The target was interleukin-3 from the lar gibbon, Hylobates lar.

Target sequence: APMTQTTSLKTSWVNCSNMIDEIITHLKQPPLPLLDFNNLNGEDQDILMENNLRRPNLEAFNKAVKSLQNASAIESILKNLPPCLPMATAAPTRHPIRIKDGDWNEFRRKLKFYLKTLENEQAQQMTLSLEIS

Starting binder, a nanobody (VHH) numbered sequentially along its chain: QVQLVESGGGLVQPGGSLRLSCAASGRYFHKFAMNWVRQPPGKGLEWVSGISSNGETIVYADSVEGRFTIIRDNDKKMVYLQMTSLKTEDTAVYYCAKDFGNGRSLEIDLWSEGQGTQVTVSS

This is the structural model for those sequences.
Amino acid sequence: APMTQTTSLKTSWVNCSNMIDEIITHLKQPPLPLLDFNNLNGEDQDILMENNLRRPNLEAFNKAVKSLQNASAIESILKNLPPCLPMATAAPTRHPIRIKDGDWNEFRRKLKFYLKTLENEQAQQMTLSLEIS
Amino acid sequence: QVQLVESGGGLVQPGGSLRLSCAASGRYFHKFAMNWVRQPPGKGLEWVSGISSNGETIVYADSVEGRFTIIRDNDKKMVYLQMTSLKTEDTAVYYCAKDFGNGRSLEIDLWSEGQGTQVTVSS
């Protein structure tokens, strides 16, 4: 029966979802006004959602996190995210996300968007897989 | 740079109607649930309505259900809020916002740099 494969996919994504939730919990400290936190322009949103940029973008976050104070928990979890990313299907057509060194608010706005859109896309793919099987 | 632009507000009398528009940019508009939120004078943000990315799930706040209709057009990257039977308590700045998932979330995480659109319901 395909129960083992379905169970393995669900278990793997549960681990990814848990890591994402843990990072997002750290990103909410300190709280920002809703409007300021969500002020992310459309070009950056497109870059952060581009599947062929998922790995280059993660590398940009790994680089940027090193310039932040008190972000070691985020840094350690980010290192474990590569298996959660979709496979690239083509070379990227644009530069990866840029993040000013030492800018906590820019870092967390962009990383939250990156992670939440990844989580949404994978949840949608999990639903489709169950319906087909 | 500005990804969501609200328009269509104005001054109306109680019982009147208005249609708000939200013009979106970006290639991935179709992947987001869309929401309307409002800010009455001197008050905090209040969620109004949401619509899932494919338009199949629609949710309203109790205070507007039956009077407001949310509509989306993914080809034109537009969201609308058709408001009828307007009351003075509907006076607010109205914003559209992207959200993750199916439009059932009361967690409004994404906003544009749009200025919103003012709706004033007054006799």
């Amino acid at each position: 029966a395909p129960m083992t494969q379905t169970t393995s996919l669900k278990t793997s994504w549960v681990n990814c979802s848990n890591m994402i939730d843990e990072i997002i919990t750290h990103l909410k400290q300190p709280p920002l006004p809703l409007l300021d936190f969500n002020n992310l322009n459309g070009e950056d949103q497109d870059i952060l959602m581009e599947n062929n940029l998922r790995r280059p973008n993660l590398e940009a976050f790994n680089k940027a996190v090193k310039s932040l104070q008190n972000a070691s928990a985020i840094e350690s979890i980010l290192k474990n995210l590569p298996p959660c990313l979709p496979m690239a299907t083509a070379a990227p057509t644009r530069h990866p996300i840029r993040i000013k060194d030492g800018d906590w608010n820019e870092f967390r706005r962009k990383l939250k968007f990156y992670l939440k859109t990844l989580e949404n896309e994978q949840a949608q793919q999990m639903t489709l897989s169950l319906e087909i099987s | 740079q500005v990804q969501l632009v609200e328009s269509g507000g104005g001054l109306v009398q109680p019982g009147g109607s208005l249609r708000l528009s939200c013009a979106a940019s970006g290639r991935y508009f179709h992947k987001f649930a869309m929401n309307w939120v409002r800010q009455p004078p001197g008050k905090g943000l209040e969620w109004v309505s949401g619509i899932s990315s494919n338009g199949e799930t629609i949710v309203y706040a109790d205070s507007v259900e039956g009077r407001f209709t949310i509509i989306r057009d993914n080809d034109k990257k537009m969201v609308y809020l058709q408001m009828t039977s307007l009351k003075t308590e509907d006076t607010a700045v109205y914003y559209c916002a992207k959200d993750f998932g199916n439009g059932r979330s009361l967690e409004i995480d994404l906003w544009s740099e749009g200025q919103g659109t003012q709706v004033t319901v007054s006799s």

All structures and effects described here were predicted by computation, and none rests on a binding measurement.

## Step 1: R27Y and F100Y

The binder edits R27Y and F100Y were together predicted to be very harmful. In the starting design, binder R27 formed a salt bridge with target E50, while binder F100 lay against a target helix at F113, K116 and T117. The tyrosines removed a charge at the first site and added a hydroxyl at the second. The variant could not be placed reliably on the target, and neither edit could be singled out as the cause.

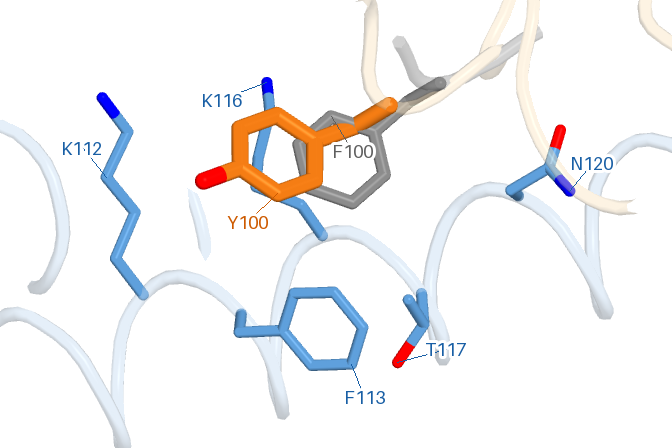
Binder edit F100Y, with the old side chain in gray, the new one in orange and target K112, F113, K116, T117 and N120 in blue. Each close-up shows one of several predicted models, with close polar atoms joined by dashes; the description keeps to bonds found in a majority of the models.

## Step 2: F100H

On its own, F100H was predicted to do great harm. Histidine is smaller and more polar than phenylalanine, and it probably made a poor partner for the nonpolar surface offered by target F113 and the carbon atoms of K116 and T117. No dependable binding arrangement emerged to show its contacts.

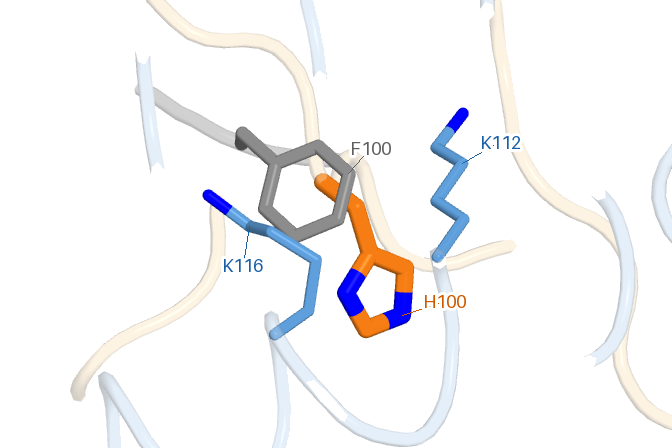
F100H near target K112 and K116, with the old binder overlaid on the new pose.

## Step 3: R27K and I108F

Combining R27K with I108F was predicted to be harmless but brought no gain, so the starting design was retained. Binder K27 kept the backbone hydrogen bond to target D46 but lost the salt bridge to E50, and binder F108 lacked the old backbone bond to target N38. New contacts elsewhere, including binder Y95 against target L35, may have offset these losses.

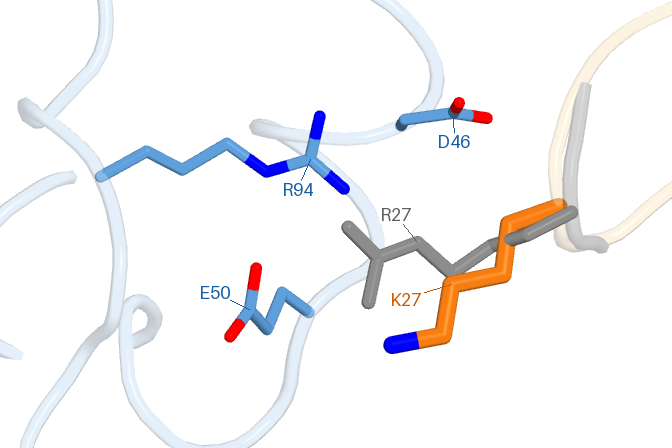
R27K beside target D46, E50 and R94.

## Step 4: W111E

The prediction for W111E was severely harmful. Binder W111 had rested against target N38, and with glutamate in its place the complex had no trustworthy structure. Exchanging a broad aromatic ring for a short, charged side chain plausibly removed packing that held this part of the binder in position.

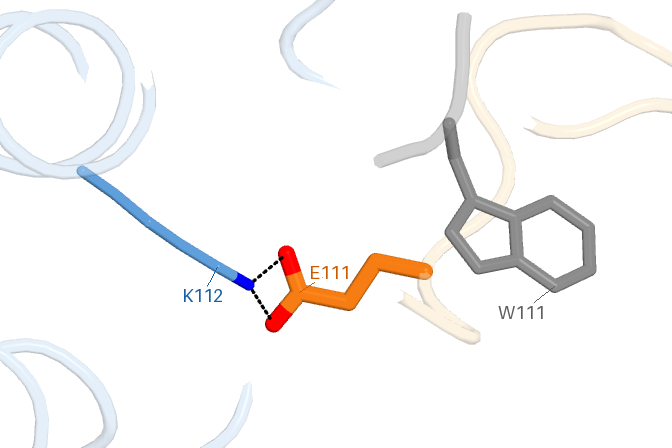
W111E near target K112, with the old binder overlaid on the new pose.

## Step 5: L110N and W111N

Together, L110N and W111N were predicted to be highly harmful. Both original binder residues had met target N38, L110 through its backbone and W111 through packing. With asparagines at these positions, the binder's placement became uncertain. Loss of hydrophobic bulk was a likely reason, although the share of each edit was unknown.

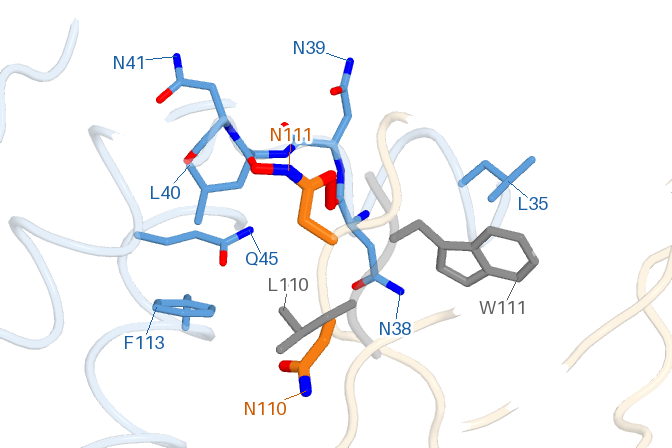
L110N and W111N among target residues including L35, N38, N39, L40 and F113.

## Step 6: E56G and I108G

The pair E56G and I108G was predicted to be neutral and was not carried forward. Binder position 56 made no lasting target contact before or after. The binder shifted, and the backbone at position 108 bonded to target K112 instead of N38. Binder D109 lost its salbridge to target K112 while binder Y95 reached target F37, among other changes that appeared to balance out.

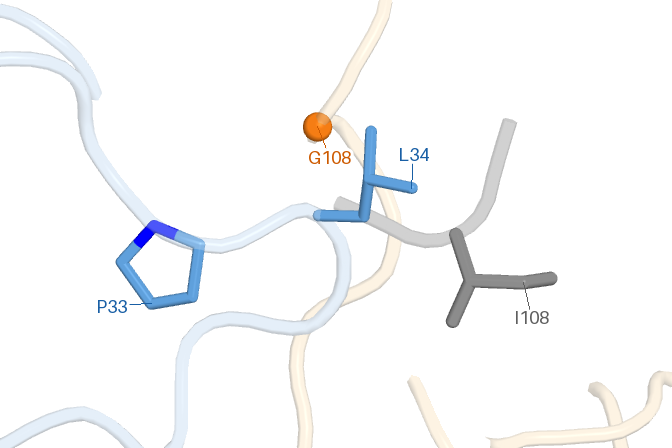
I108G near target P33 and L34, with the old binder overlaid on the new pose.

## Step 7: K31I

K31I had a harmful predicted effect. The isoleucine kept the lysine's contact with target M49 and added one with T117, but the binder moved, separating its Y28 from target D46 and its F100 from target T117. A branched hydrophobic residue here seemed to gain local packing at the expense of the wider fit.

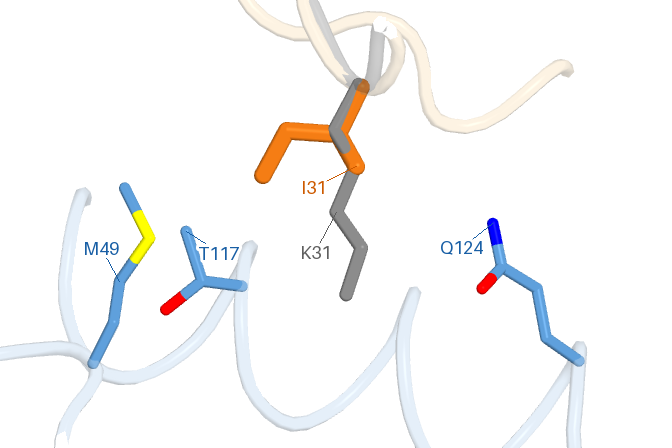
K31I with target M49, T117 and Q124, the old binder superimposed on the new pose.

## Step 8: I58T and W111E

Making I58T and W111E at once was predicted to be very harmful. Binder I58 had not engaged the target, whereas binder W111 had touched target N38, and the variant gave no reliable complex. W111E alone had been similarly damaging in step 4, so this step said little about I58T.

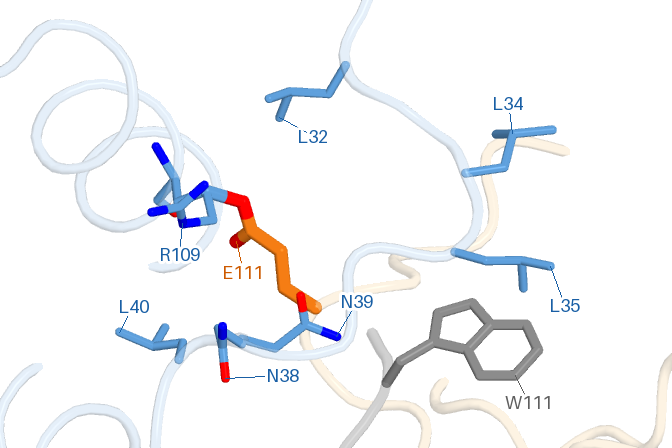
W111E with target residues including L34, L35, N38, N39 and R109.

## Step 9: S53W

S53W was predicted to be helpful, and the variant became the best design so far. The small serine had made no stable contact, but the tryptophan reached Q124 and L128 on a target helix. Its large ring probably helped by covering the nonpolar leucine and extending the interface. Binder K31 also gained a backbone hydrogen bond to target N120, although binder E56 now lay near the like charge of target E131.

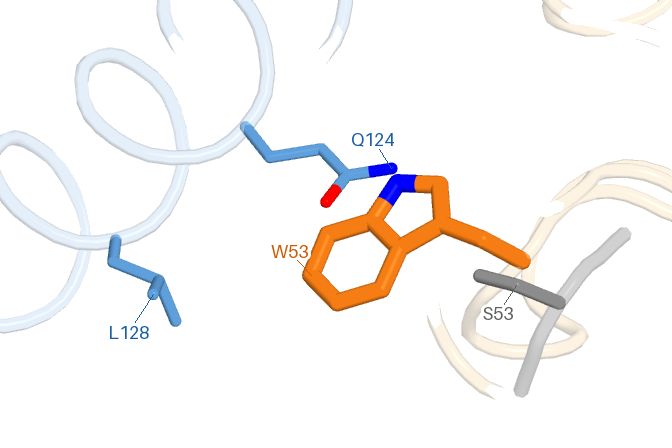
S53W beside target Q124 and L128.

## Step 10: K31A

Introduced into the design carrying S53W, K31A was predicted to be harmful. Alanine preserved the backbone hydrogen bonds to target N120 and Q124 but no longer reached M49. Because isoleucine had touched target M49 and still done harm, the lysine's length or charge probably mattered in addition to that contact.

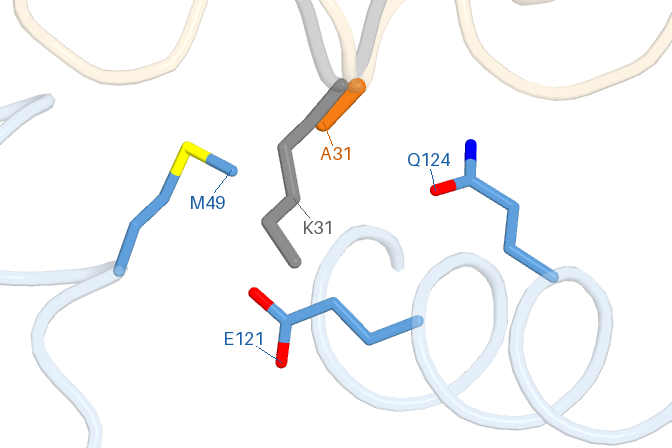
K31A with target M49, E121 and Q124.

## Step 11: K31R and D109W

K31R with D109W was harmless in the prediction, leaving the best design so far unchanged. Binder R31 kept the lysine's contacts and added a salt bridge to target E121. Binder W109 gave up the aspartate's salbridge to target K112 and instead lay against K112 and N38. The result was consistent with a long, positive side chain suiting position 31, though a gain from one edit could have hidden a loss from the other.

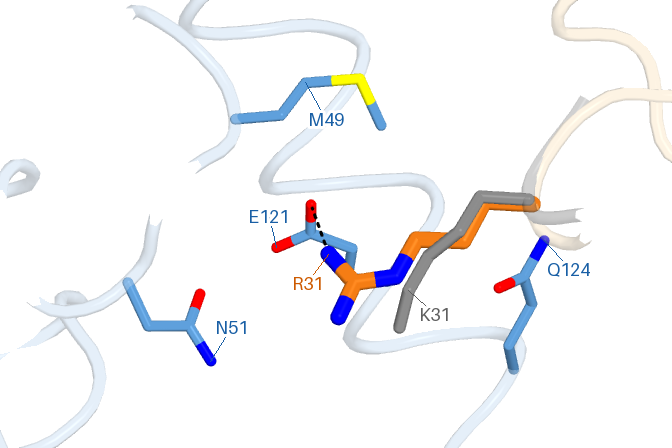
K31R with target M49, N51, E121 and Q124.

## Step 12: E56G

The single edit E56G was predicted to make no real difference and was not kept. Glycine removed the binder's negative charge near target E131 and made no contact of its own. Relieving that repulsion was apparently not enough to improve the design.

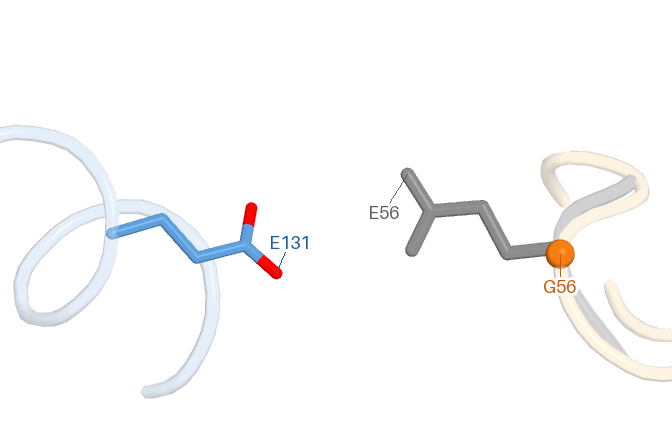
E56G near target E131.

## Step 13: N54R

A helpful effect was predicted for N54R, which joined S53W in the best design so far. Binder N54 had lacked a regular partner, whereas the long, positive arginine formed a salt bridge with target E131. Binder E56 also ceased to lie near that glutamate. Comparison with step 12 suggested that the new attraction counted for more than the lost repulsion.

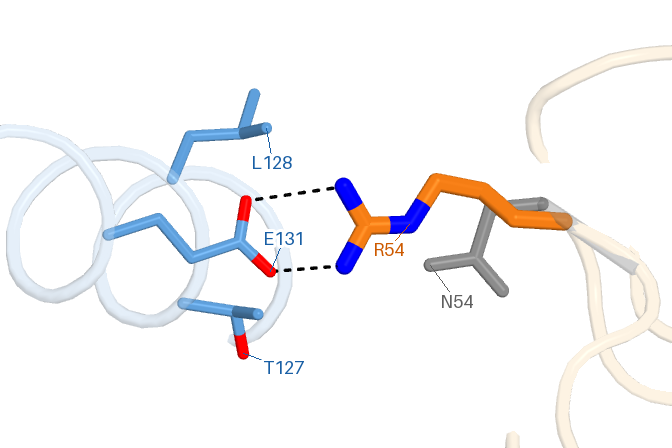
N54R beside target T127, L128 and E131.

## Step 14: E56G and I108G

In the design carrying S53W and N54R, the edits E56G and I108G were predicted to be slightly helpful, and both were carried forward. Binder position 56 remained without a target partner, and position 108 only grazed target L34 with either residue, so the local contacts did not explain the gain. Elsewhere, binder R27 gained packing and a backbone hydrogen bond with target D46, and binder V37 met target L35. The glycines may have let the binder settle more closely, but neither could be credited alone.

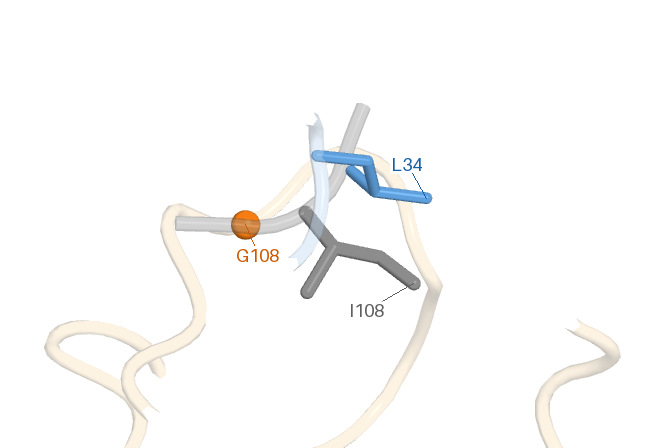
I108G near target L34.

## Step 15: F100W and L110V

F100W and L110V were jointly predicted to be harmful. Binder W100 touched the same target residues as the phenylalanine, F113, K116 and T117, while the shorter V110 lost the leucine's contact with target L35 and only brushed F37. Salt bridges from binder R27 to target E50 and from binder K31 to target E121 also disappeared. Either the larger ring or the shorter aliphatic chain could have disturbed the fit.

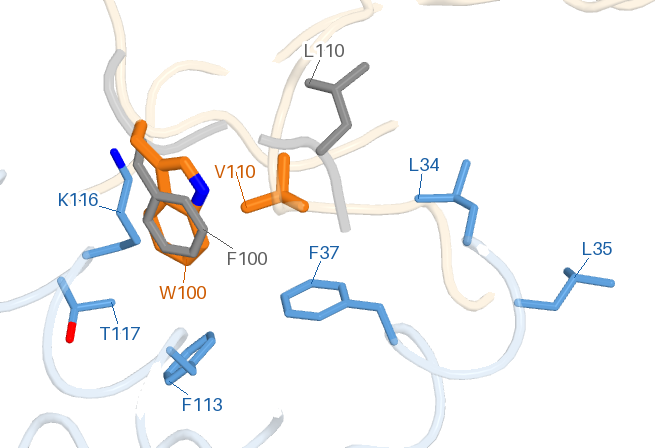
F100W and L110V with target L34, L35, F37, F113, K116 and T117.

## Step 16: S52G and W111E

For S52G combined with W111E, the predicted effect was harmful. Binder position 52 had no consistent target contact in either form. Binder W111 by now nestled among target N39, L40, R109 and F113, and glutamate traded that packing for a salt bridge to target K112. The trade was probably unfavorable, although S52G might also have contributed.

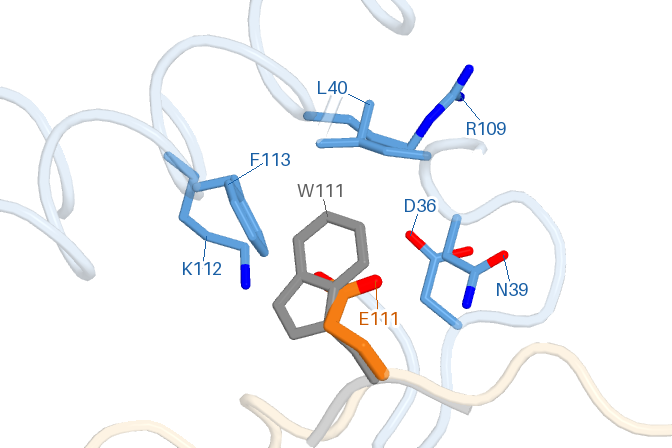
W111E among target D36, N39, L40, R109, K112 and F113.

## Step 17: F100V and D109E

Pairing F100V with D109E was predicted to harm the design. Binder V100 retained contact with target K116 but fell short of F113 and T117. Binder D109 had formed salt bridges with target K28, K112 and K116, whereas the longer glutamate paired only with K112 despite its identical charge. Both edits thinned the interface, and their effects could not be separated.

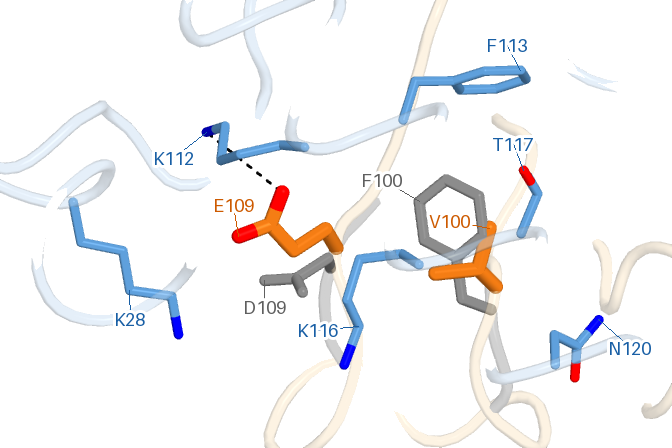
F100V and D109E with target K28, K112, F113, K116, T117 and N120.

## Step 18: W111E

Applied alone to the best design so far, W111E was predicted to be harmful. The glutamate formed a hydrogen bond with target N39 and a salt bridge with K112, but these apparently could not replace the tryptophan's packing against target N39, L40, R109 and F113. This edit was therefore sufficient to account for the harm in step 16.

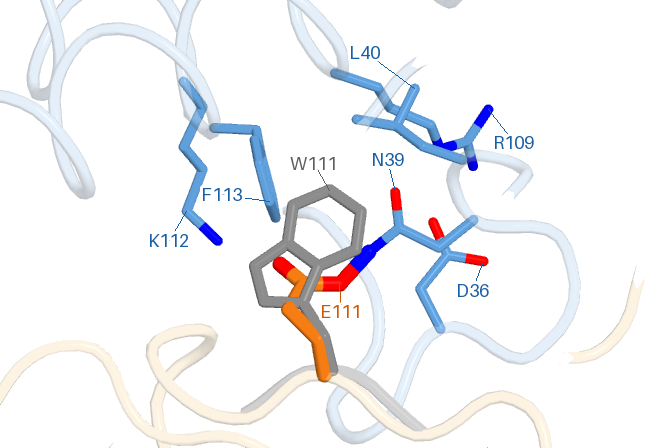
W111E beside target D36, N39, L40, R109, K112 and F113.

## Step 19: W53G and W111E

W53G together with W111E was predicted to be severely harmful. The edits removed the binder ring lying against target Q124 and L128 as well as the one near target L40 and F113, and no credible binding arrangement remained. The harm exceeded that of W111E alone in step 18, suggesting that binder W53 had helped hold the complex together when W111 was absent.

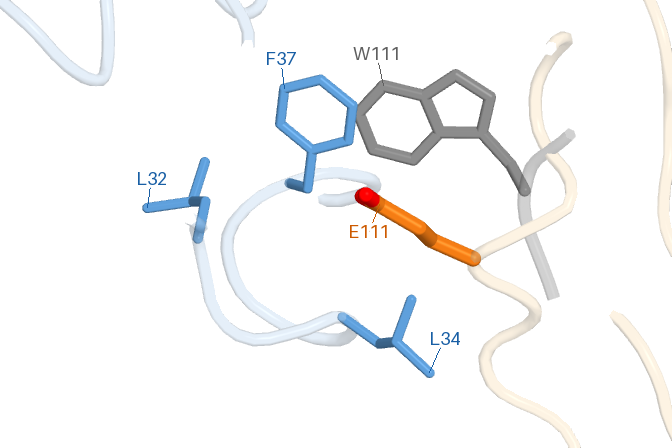
W111E near target L32, L34 and F37, with the old binder overlaid on the new pose.

## Final design

The best design overall came from step 14 and carried S53W, N54R, E56G and I108G. It was predicted to be far better than the starting design, and its interface was modelled with confidence.

Final sequence: QVQLVESGGGLVQPGGSLRLSCAASGRYFHKFAMNWVRQPPGKGLEWVSGISWRGGTIVYADSVEGRFTIIRDNDKKMVYLQMTSLKTEDTAVYYCAKDFGNGRSLEGDLWSEGQGTQVTVSS

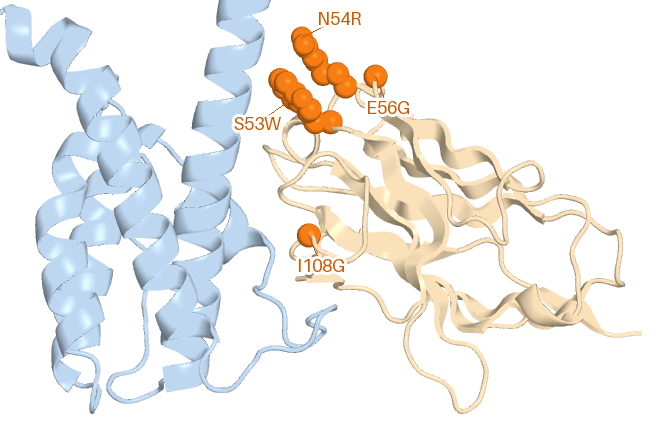
The final complex, with the target in pale blue, the binder in pale orange and side chains that differ from the start as orange spheres.

## What the predictions favored

The predictions favored aromatic binder residues against the target's nonpolar surfaces: F100 at target F113, K116 and T117, W111 near target L40 and F113, and W53 at target Q124 and L128. Binder L110 added contact with target L35. Binder Y28 and F32 covered target M49, although no edit tested them.

Around this packing, the favored design matched the target's charges, with binder R54 facing target E131, binder K31 facing target E121, and binder D109 among target K28, K112 and K116. The salt bridge from binder R27 to target E50 seemed more dispensable, and binder positions 56 and 108 needed no side chain.

The predictions argued against short or branched nonpolar residues at binder position 31 and against replacing W111 with a smaller polar residue, even one that gained a salt bridge. Every variant that altered binder F100 also fared worse, although only histidine was tried alone. The clearest predicted gains came from leaving those positions intact and giving unused ones a complementary side chain, a large ring for target L128 and a positive charge for target E131.